A proline juts from a loop on this target, a Knr4/Smi1-like domain-containing protein from Phyllobacterium, with a glycine beside it and aromatic and charged side chains nearby. What should a 65-residue helical minibinder offer such a surface? Every structure and binding change here is a computer's prediction, not an observation.

Target sequence: MDNKLIRPSQQGSQRVTWDDVPNPAADVAAFERENNIKLPDGYRRFMLAYNGGRVYPCMFTYTVPLEIYPSTEPVTFLDPLYDWAYAMQLWNGDIYLGSNPPNMLIIGSDPGGLQVLLSLRKDSYGKVFTWVQSQDSRGVEGNDMIYLQANSFRDFIASLFDNANRDAYSYWHRPGLADLERKLDI

Starting binder: MEALRKLAENPEYRHLLEAILRALDYFDGDISDIRELAEAVERGESFFEIASKWRRIFLEEFLNR

Predicted complex (target, then binder):
Amino acid sequence: MDNKLIRPSQQGSQRVTWDDVPNPAADVAAFERENNIKLPDGYRRFMLAYNGGRVYPCMFTYTVPLEIYPSTEPVTFLDPLYDWAYAMQLWNGDIYLGSNPPNMLIIGSDPGGLQVLLSLRKDSYGKVFTWVQSQDSRGVEGNDMIYLQANSFRDFIASLFDNANRDAYSYWHRPGLADLERKLDI
Amino acid sequence: MEALRKLAENPEYRHLLEAILRALDYFDGDISDIRELAEAVERGESFFEIASKWRRIFLEEFLNR
Repeated sequence: MDNKLIRPSQQGSQRVTWDDVPNPAADVAAFERENNIKLPDGYRRFMLAYNGGRVYPCMFTYTVPLEIYPSTEPVTFLDPLYDWAYAMQLWNGDIYLGSNPPNMLIIGSDPGGLQVLLSLRKDSYGKVFTWVQSQDSRGVEGNDMIYLQANSFRDFIASLFDNANRDAYSYWHRPGLADLERKLDI
Repeated sequence: MEALRKLAENPEYRHLLEAILRALDYFDGDISDIRELAEAVERGESFFEIASKWRRIFLEEFLNR
């Protein structure tokens, strides 16, 4: 995982330091018991070490078809990787009200609503997919609109790149947060 | 700023608000870049309608810039 950096996600104007980030270990373990599963190893280690955050480099070539998510090229950026509490809001249906694909953990997104999924399904366990909520939409069709992004969470993170033409540099190098920067090691 | 405040008051819309604020921060945008969205919020459009408008704005006016 060379050259990957992470900072805690910020909350509006309130500065969030690593000391402010909760340890999700007990809640992760409870989820695993309740669902009789184990989280995929790389993601589990990420959550226990960081509990979400903003990653640099953060750009990726997405696999959702351009017909569904039309950008000039199929490139967007990851912001954020969700903390555990927020991932559980999504898992529990508090936001998408059941329209999200079942047995897929929503682990992050771009700001436009392209969601990054980690599969807990037996036949694709640990693989990463992308998803955009369809027009047809809440509760009915989300499952057949997922697109393979990476074979593991570690591979997905390793694939992130920097594209200066997308101003990724200005976002990461904003003053006031450099002291919160850590190496992302999973 | 009135539309952003209304989004902040509704827990369902908080997910969308956080995404909007990240994009405005990332692209050095301001409230004028989301005026159409603000009008939709004031009309009381659903989460789906608001999220779909935001996706289009994000793609056309931020990501594709």

Replacements are always in the binder, and the baseline is the best design so far.

Problem: Binder Trp54 lies against target Gly112 and hydrogen-bonds to the Pro111 backbone, while Leu63 touches target Ser71, Thr76 and Arg166. Should we worry about Trp54Ile + Leu63Tyr?

Solution: Yes, predicted binding is far worse, and no reliable pose emerges. Isoleucine lacks tryptophan's ring and hydrogen-bond donor, though either replacement could be responsible.

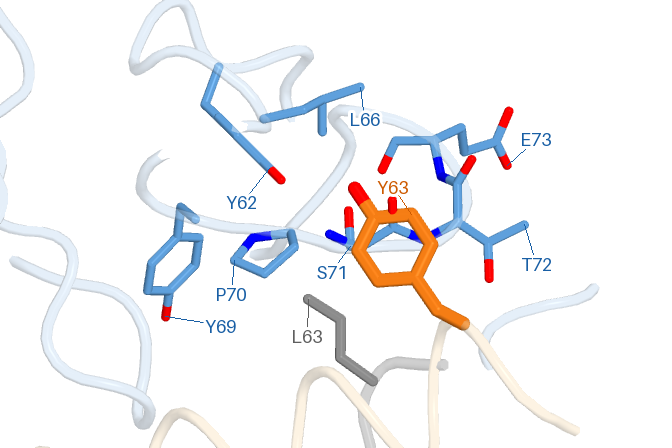
Leu63Tyr laid onto the earlier pose near target Ser71 and Thr72, with old side chains gray, new ones orange and target residues blue. Here and below, any dashes link polar atoms that lie close in one sampled model; the text follows the consensus of the predictions, so the two can differ.

Problem: Binder Ala23 grazes target Pro111, and Asn64 hydrogen-bonds to the backbone of target Pro70 and Thr72. What would you anticipate from Ala23Thr + Asn64Met?

Solution: A steep predicted decline, with the binder's placement uncertain. Methionine cannot reproduce an amide's hydrogen bonding, which may contribute.

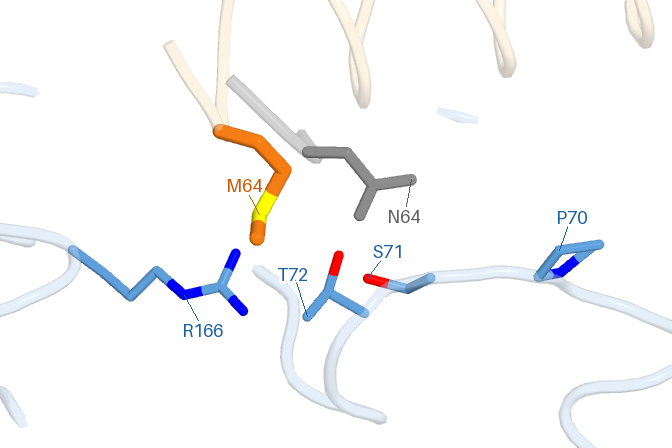
Asn64Met beside target Pro70, Ser71 and Thr72.

Problem: Binder Phe58 covers target Pro111 and Gly112, and Leu63 rests by target Thr76. How does Phe58Leu + Leu63Gln compare with the baseline?

Solution: It falls far short in predicted affinity, without a dependable pose. Losing a flat ring and making a greasy contact polar are both plausible causes.

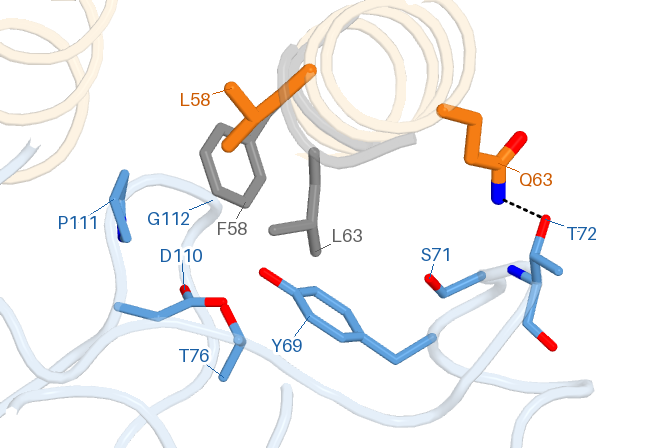
Phe58Leu + Leu63Gln near target Thr76, Pro111 and Gly112.

Problem: Might Phe58Leu + Leu63Glu, at those same contacts, wreck binding?

Solution: Yes, the predicted loss is again large and the pose unresolved. Charged or neutral, a polar residue at 63 fares poorly alongside Leu58, but we cannot divide the blame.

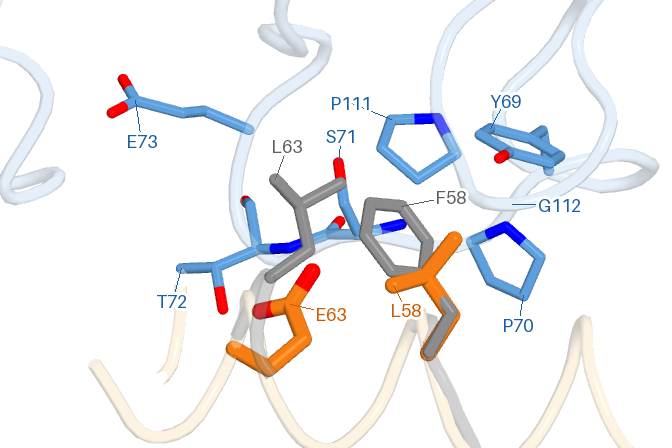
Phe58Leu + Leu63Glu laid onto the earlier pose near target Ser71, Pro111 and Gly112.

Problem: Binder Phe47 leans on target Ile95, while Ser52 has no lasting partner. What do you expect from Phe47Leu + Ser52Lys?

Solution: A predicted improvement, and this becomes the baseline. Neither new residue holds onto the target. Elsewhere, binder Ala23 meets Pro111, Tyr26 loses its bond to the Arg166 backbone, and Arg22 gives up both a salt bridge to target Asp79 and an unfavorable closeness to target Arg54. The benefit may be indirect.

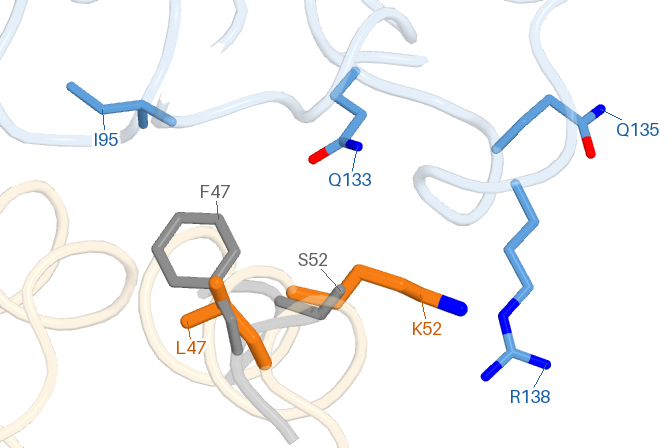
Phe47Leu + Ser52Lys with target Ile95, Gln133 and Gln135.

Problem: Binder Leu59 touches target Tyr69, Pro70 and Ser71, and Leu63 now touches Thr76, Phe77 and the Arg166 backbone. How does Leu59Tyr + Leu63Phe measure up?

Solution: It is predicted to bind far less well. Tyr59 keeps only Ser71, Phe63 only Arg166, and binder Asn64 loses its bond to Thr72. The rings probably fit this stretch poorly.

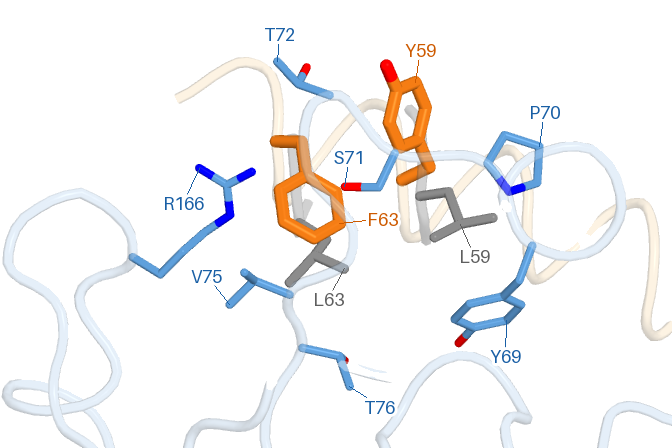
Leu59Tyr + Leu63Phe among target Tyr69, Pro70, Ser71 and Arg166.

Problem: Binder Ala19 touches target Pro111, and Phe58 touches Phe77, Pro111 and Gly112. Is Ala19Asn + Phe58Tyr cause for concern?

Solution: No, binding is predicted to strengthen, and both replacements carry forward. Asn19 stays on Pro111. Tyr58 leaves Phe77 but still covers Pro111 and Gly112, and hydrogen-bonds to target Thr76. That added bond is a likely benefit, though Asn19 may share the credit.

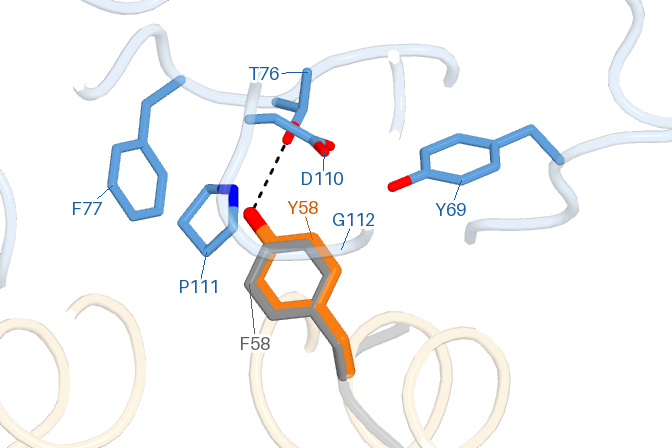
Phe58Tyr with target Thr76, Pro111 and Gly112.

Problem: Binder Glu12 has no steady partner, and Tyr26 sits against target Phe77 and Tyr171. What would Glu12Gln + Tyr26Ile do?

Solution: Essentially nothing to predicted binding, so the baseline stays. Gln12 reaches target Ile95, Leu97 and the Asp94 backbone, while Ile26 trades Phe77 for Asp79. New contacts need not bring a net gain.

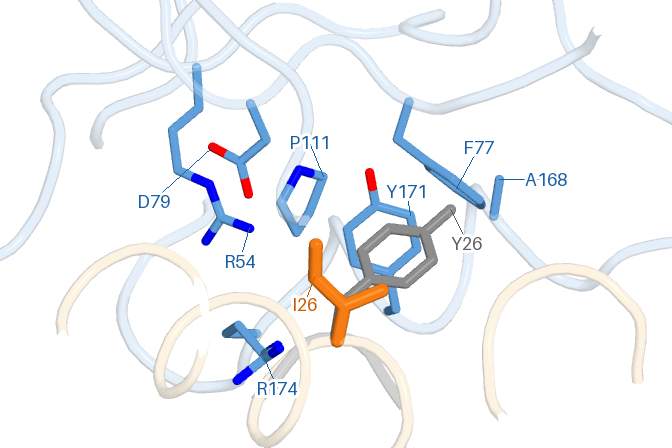
Tyr26Ile near target Phe77, Asp79 and Tyr171.

Problem: Binder Arg14 lies on target Tyr86 and hydrogen-bonds to Gln89, while His15 bonds to Tyr86 and Tyr96 and touches Ile95. Where does Arg14Ile + His15Gln stand against the baseline?

Solution: Below it in predicted affinity. Ile14 loses contact and Gln15 merely touches Tyr86. Binder Tyr26 gains bonds to target Arg54 and Asp79, apparently too little to repay the loss.

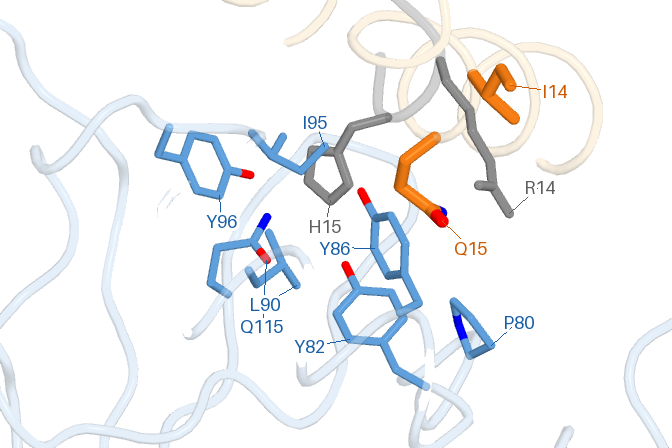
Arg14Ile + His15Gln near target Tyr86, Ile95 and Tyr96.

Problem: Binder Glu18 brushes target Tyr86, and Tyr26 rests on Phe77 and Tyr171. Should Glu18Ser + Tyr26Ile worry us?

Solution: No, it seems to leave predicted binding alone, and the baseline holds. Ser18 has no steady contact, and Ile26 again meets target Asp79 and Tyr171. Position 26 apparently can do without a ring.

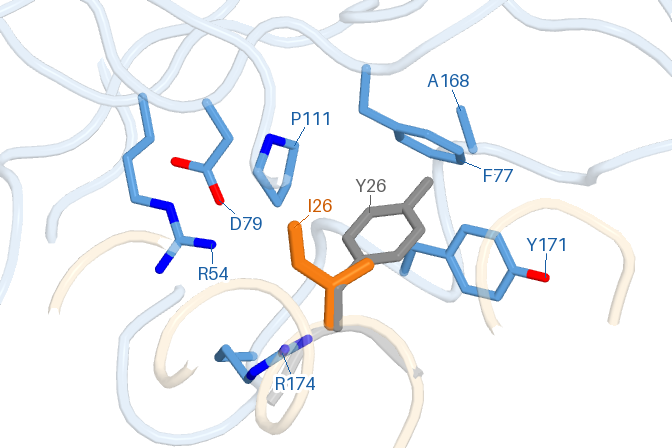
Tyr26Ile with target Asp79, Tyr171 and Phe77.

Problem: Binder Phe27 touches target Phe77, and Leu63 touches Thr76 and bonds to the Arg166 backbone. What would you anticipate from Phe27Leu + Leu63Arg?

Solution: A large predicted decline, despite new bonds from binder Glu12 and Arg22. Leu27 leaves Phe77, Arg63 only skims the surface, and Asn64 loses target Thr72. Lost hydrophobic packing, and perhaps a positive charge near target Arg166, could explain it.

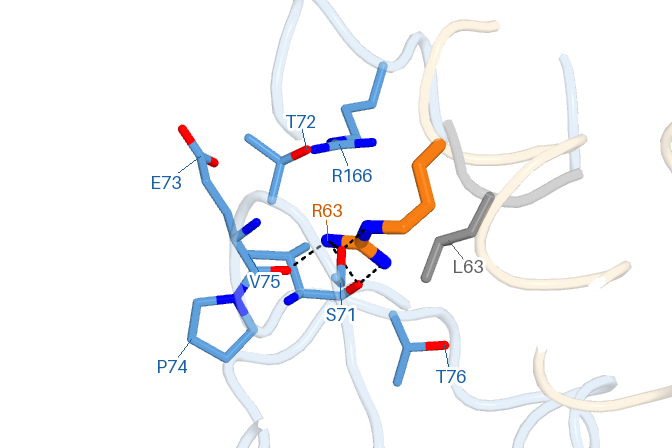
Leu63Arg near target Ser71, Thr72 and Arg166.

Problem: Binder Glu12 is unengaged, while Asp25 holds target Arg174 through a salt bridge and a backbone hydrogen bond. How does Glu12Gln + Asp25Glu compare?

Solution: It closely matches the baseline in predicted affinity and is not kept. Gln12 finds no partner this time. Glu25 keeps the backbone bond, touches target Tyr171 and moves its salt bridge to target Arg54, seemingly an even exchange.

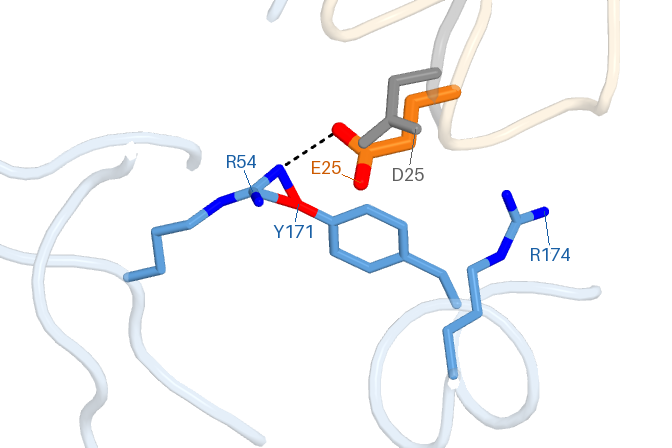
Asp25Glu among target Arg54, Tyr171 and Arg174.

Problem: Binder Glu18 and Ala23 only graze target Tyr86 and Pro111, respectively. Could Glu18Leu + Ala23Tyr harm binding?

Solution: Yes, it is predicted to worsen. Leu18 settles on Tyr86, but Tyr23 finds no stable contact. Position 23 may lack room for anything much larger than alanine, although the contacts do not settle this.

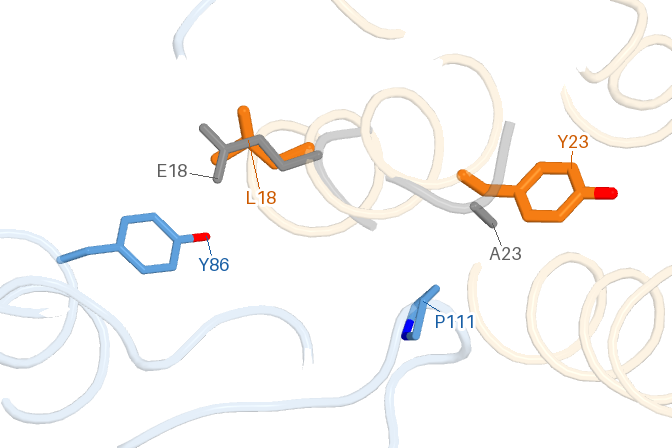
Glu18Leu + Ala23Tyr near target Tyr86 and Pro111.

Problem: Binder Asp25 pairs with target Arg174, and Leu47 makes no steady contact. What do you expect from Asp25Glu + Leu47Phe?

Solution: A predicted decline. Glu25 keeps Arg174 and Phe47 regains target Ile95, but binder His15 loses Ile95 and its bond to Tyr86. Binder Arg22 returns to target Asp79 and the like-charged Arg54. Since Glu25 was tolerated earlier, Phe47 is the likelier cause, perhaps by displacing His15.

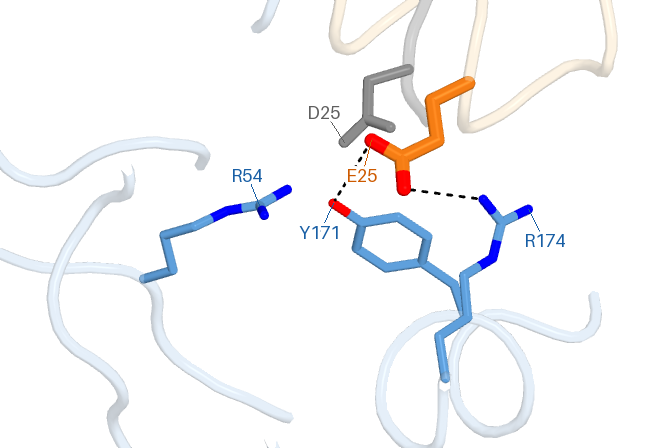
Asp25Glu beside target Tyr171 and Arg174.

Problem: Binder Phe48 spans the target loop from Gln133 to Asp136, and Tyr58 bonds to target Thr76. How does Phe48Ala + Tyr58Phe compare?

Solution: It trails the baseline in predicted affinity. Ala48 no longer reaches the loop. Phe58 still covers Pro111 and Gly112 and adds target Phe77 and Asp110, but has no hydroxyl for Thr76. Either loss could matter.

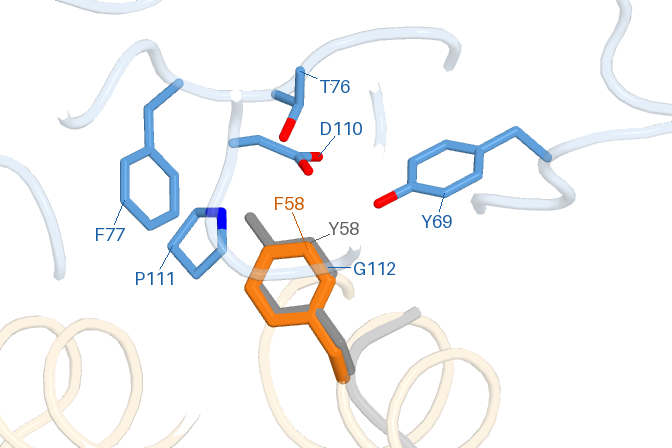
Tyr58Phe near target Thr76, Phe77, Pro111 and Gly112.

Problem: Binder Arg55 touches target Tyr69 and Val132 and bonds to the Gln133 backbone, while Leu63 contacts Thr76 and Arg166. Should we fear Arg55Asn + Leu63Tyr?

Solution: Yes, predicted binding weakens. The shorter Asn55 keeps Tyr69 but bonds to the target Gly112 backbone instead. Tyr63 shifts to bond with the backbone of target Glu73 and Val75, while binder Phe27 and Asn64 lose their partners. The new contacts apparently do not make up for the old.

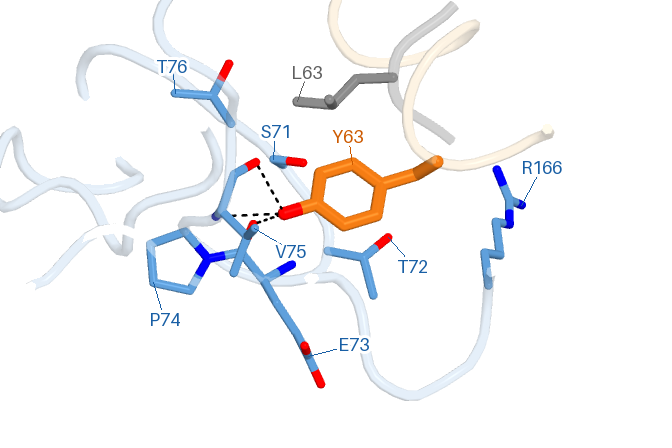
Leu63Tyr along target Ser71, Thr72, Glu73 and Val75.

The best design therefore carries Ala19Asn + Phe47Leu + Ser52Lys + Phe58Tyr. It is predicted to bind far better than the start, with a confidently modelled interface.

Final binder: MEALRKLAENPEYRHLLENILRALDYFDGDISDIRELAEAVERGESLFEIAKKWRRIYLEEFLNR

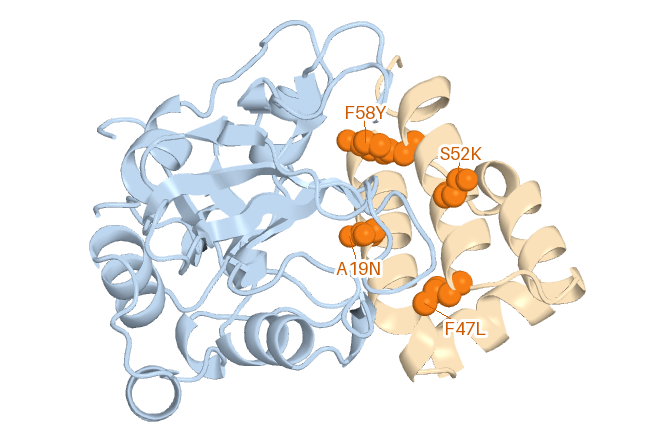
The whole final complex, target pale blue and binder pale orange, with side chains that differ from the start as orange spheres.

So what does this target want? The predictions favor binder Trp54 and Tyr58 covering target Pro111 and Gly112, with the tyrosine's hydroxyl reaching Thr76 and Asn19 alongside the proline. They favor leucines at binder 59 and 63 and a hydrogen-bonding Asn64 along the target's stretch from Tyr69 to Thr76. Binder Arg14 and His15 supply polar bonds around target Tyr86, acids at 25 and 28 meet target Arg174, Phe27 covers target Phe77, and Phe48 and the long Arg55 reach the target's Gln133 loop.

Binder positions 12, 18 and 26 look more forgiving. The predictions discourage enlarging Ala23, restoring Phe47 or replacing Leu63 with aromatic, polar or charged side chains. Because replacements always come in pairs here, each single-position preference remains an inference.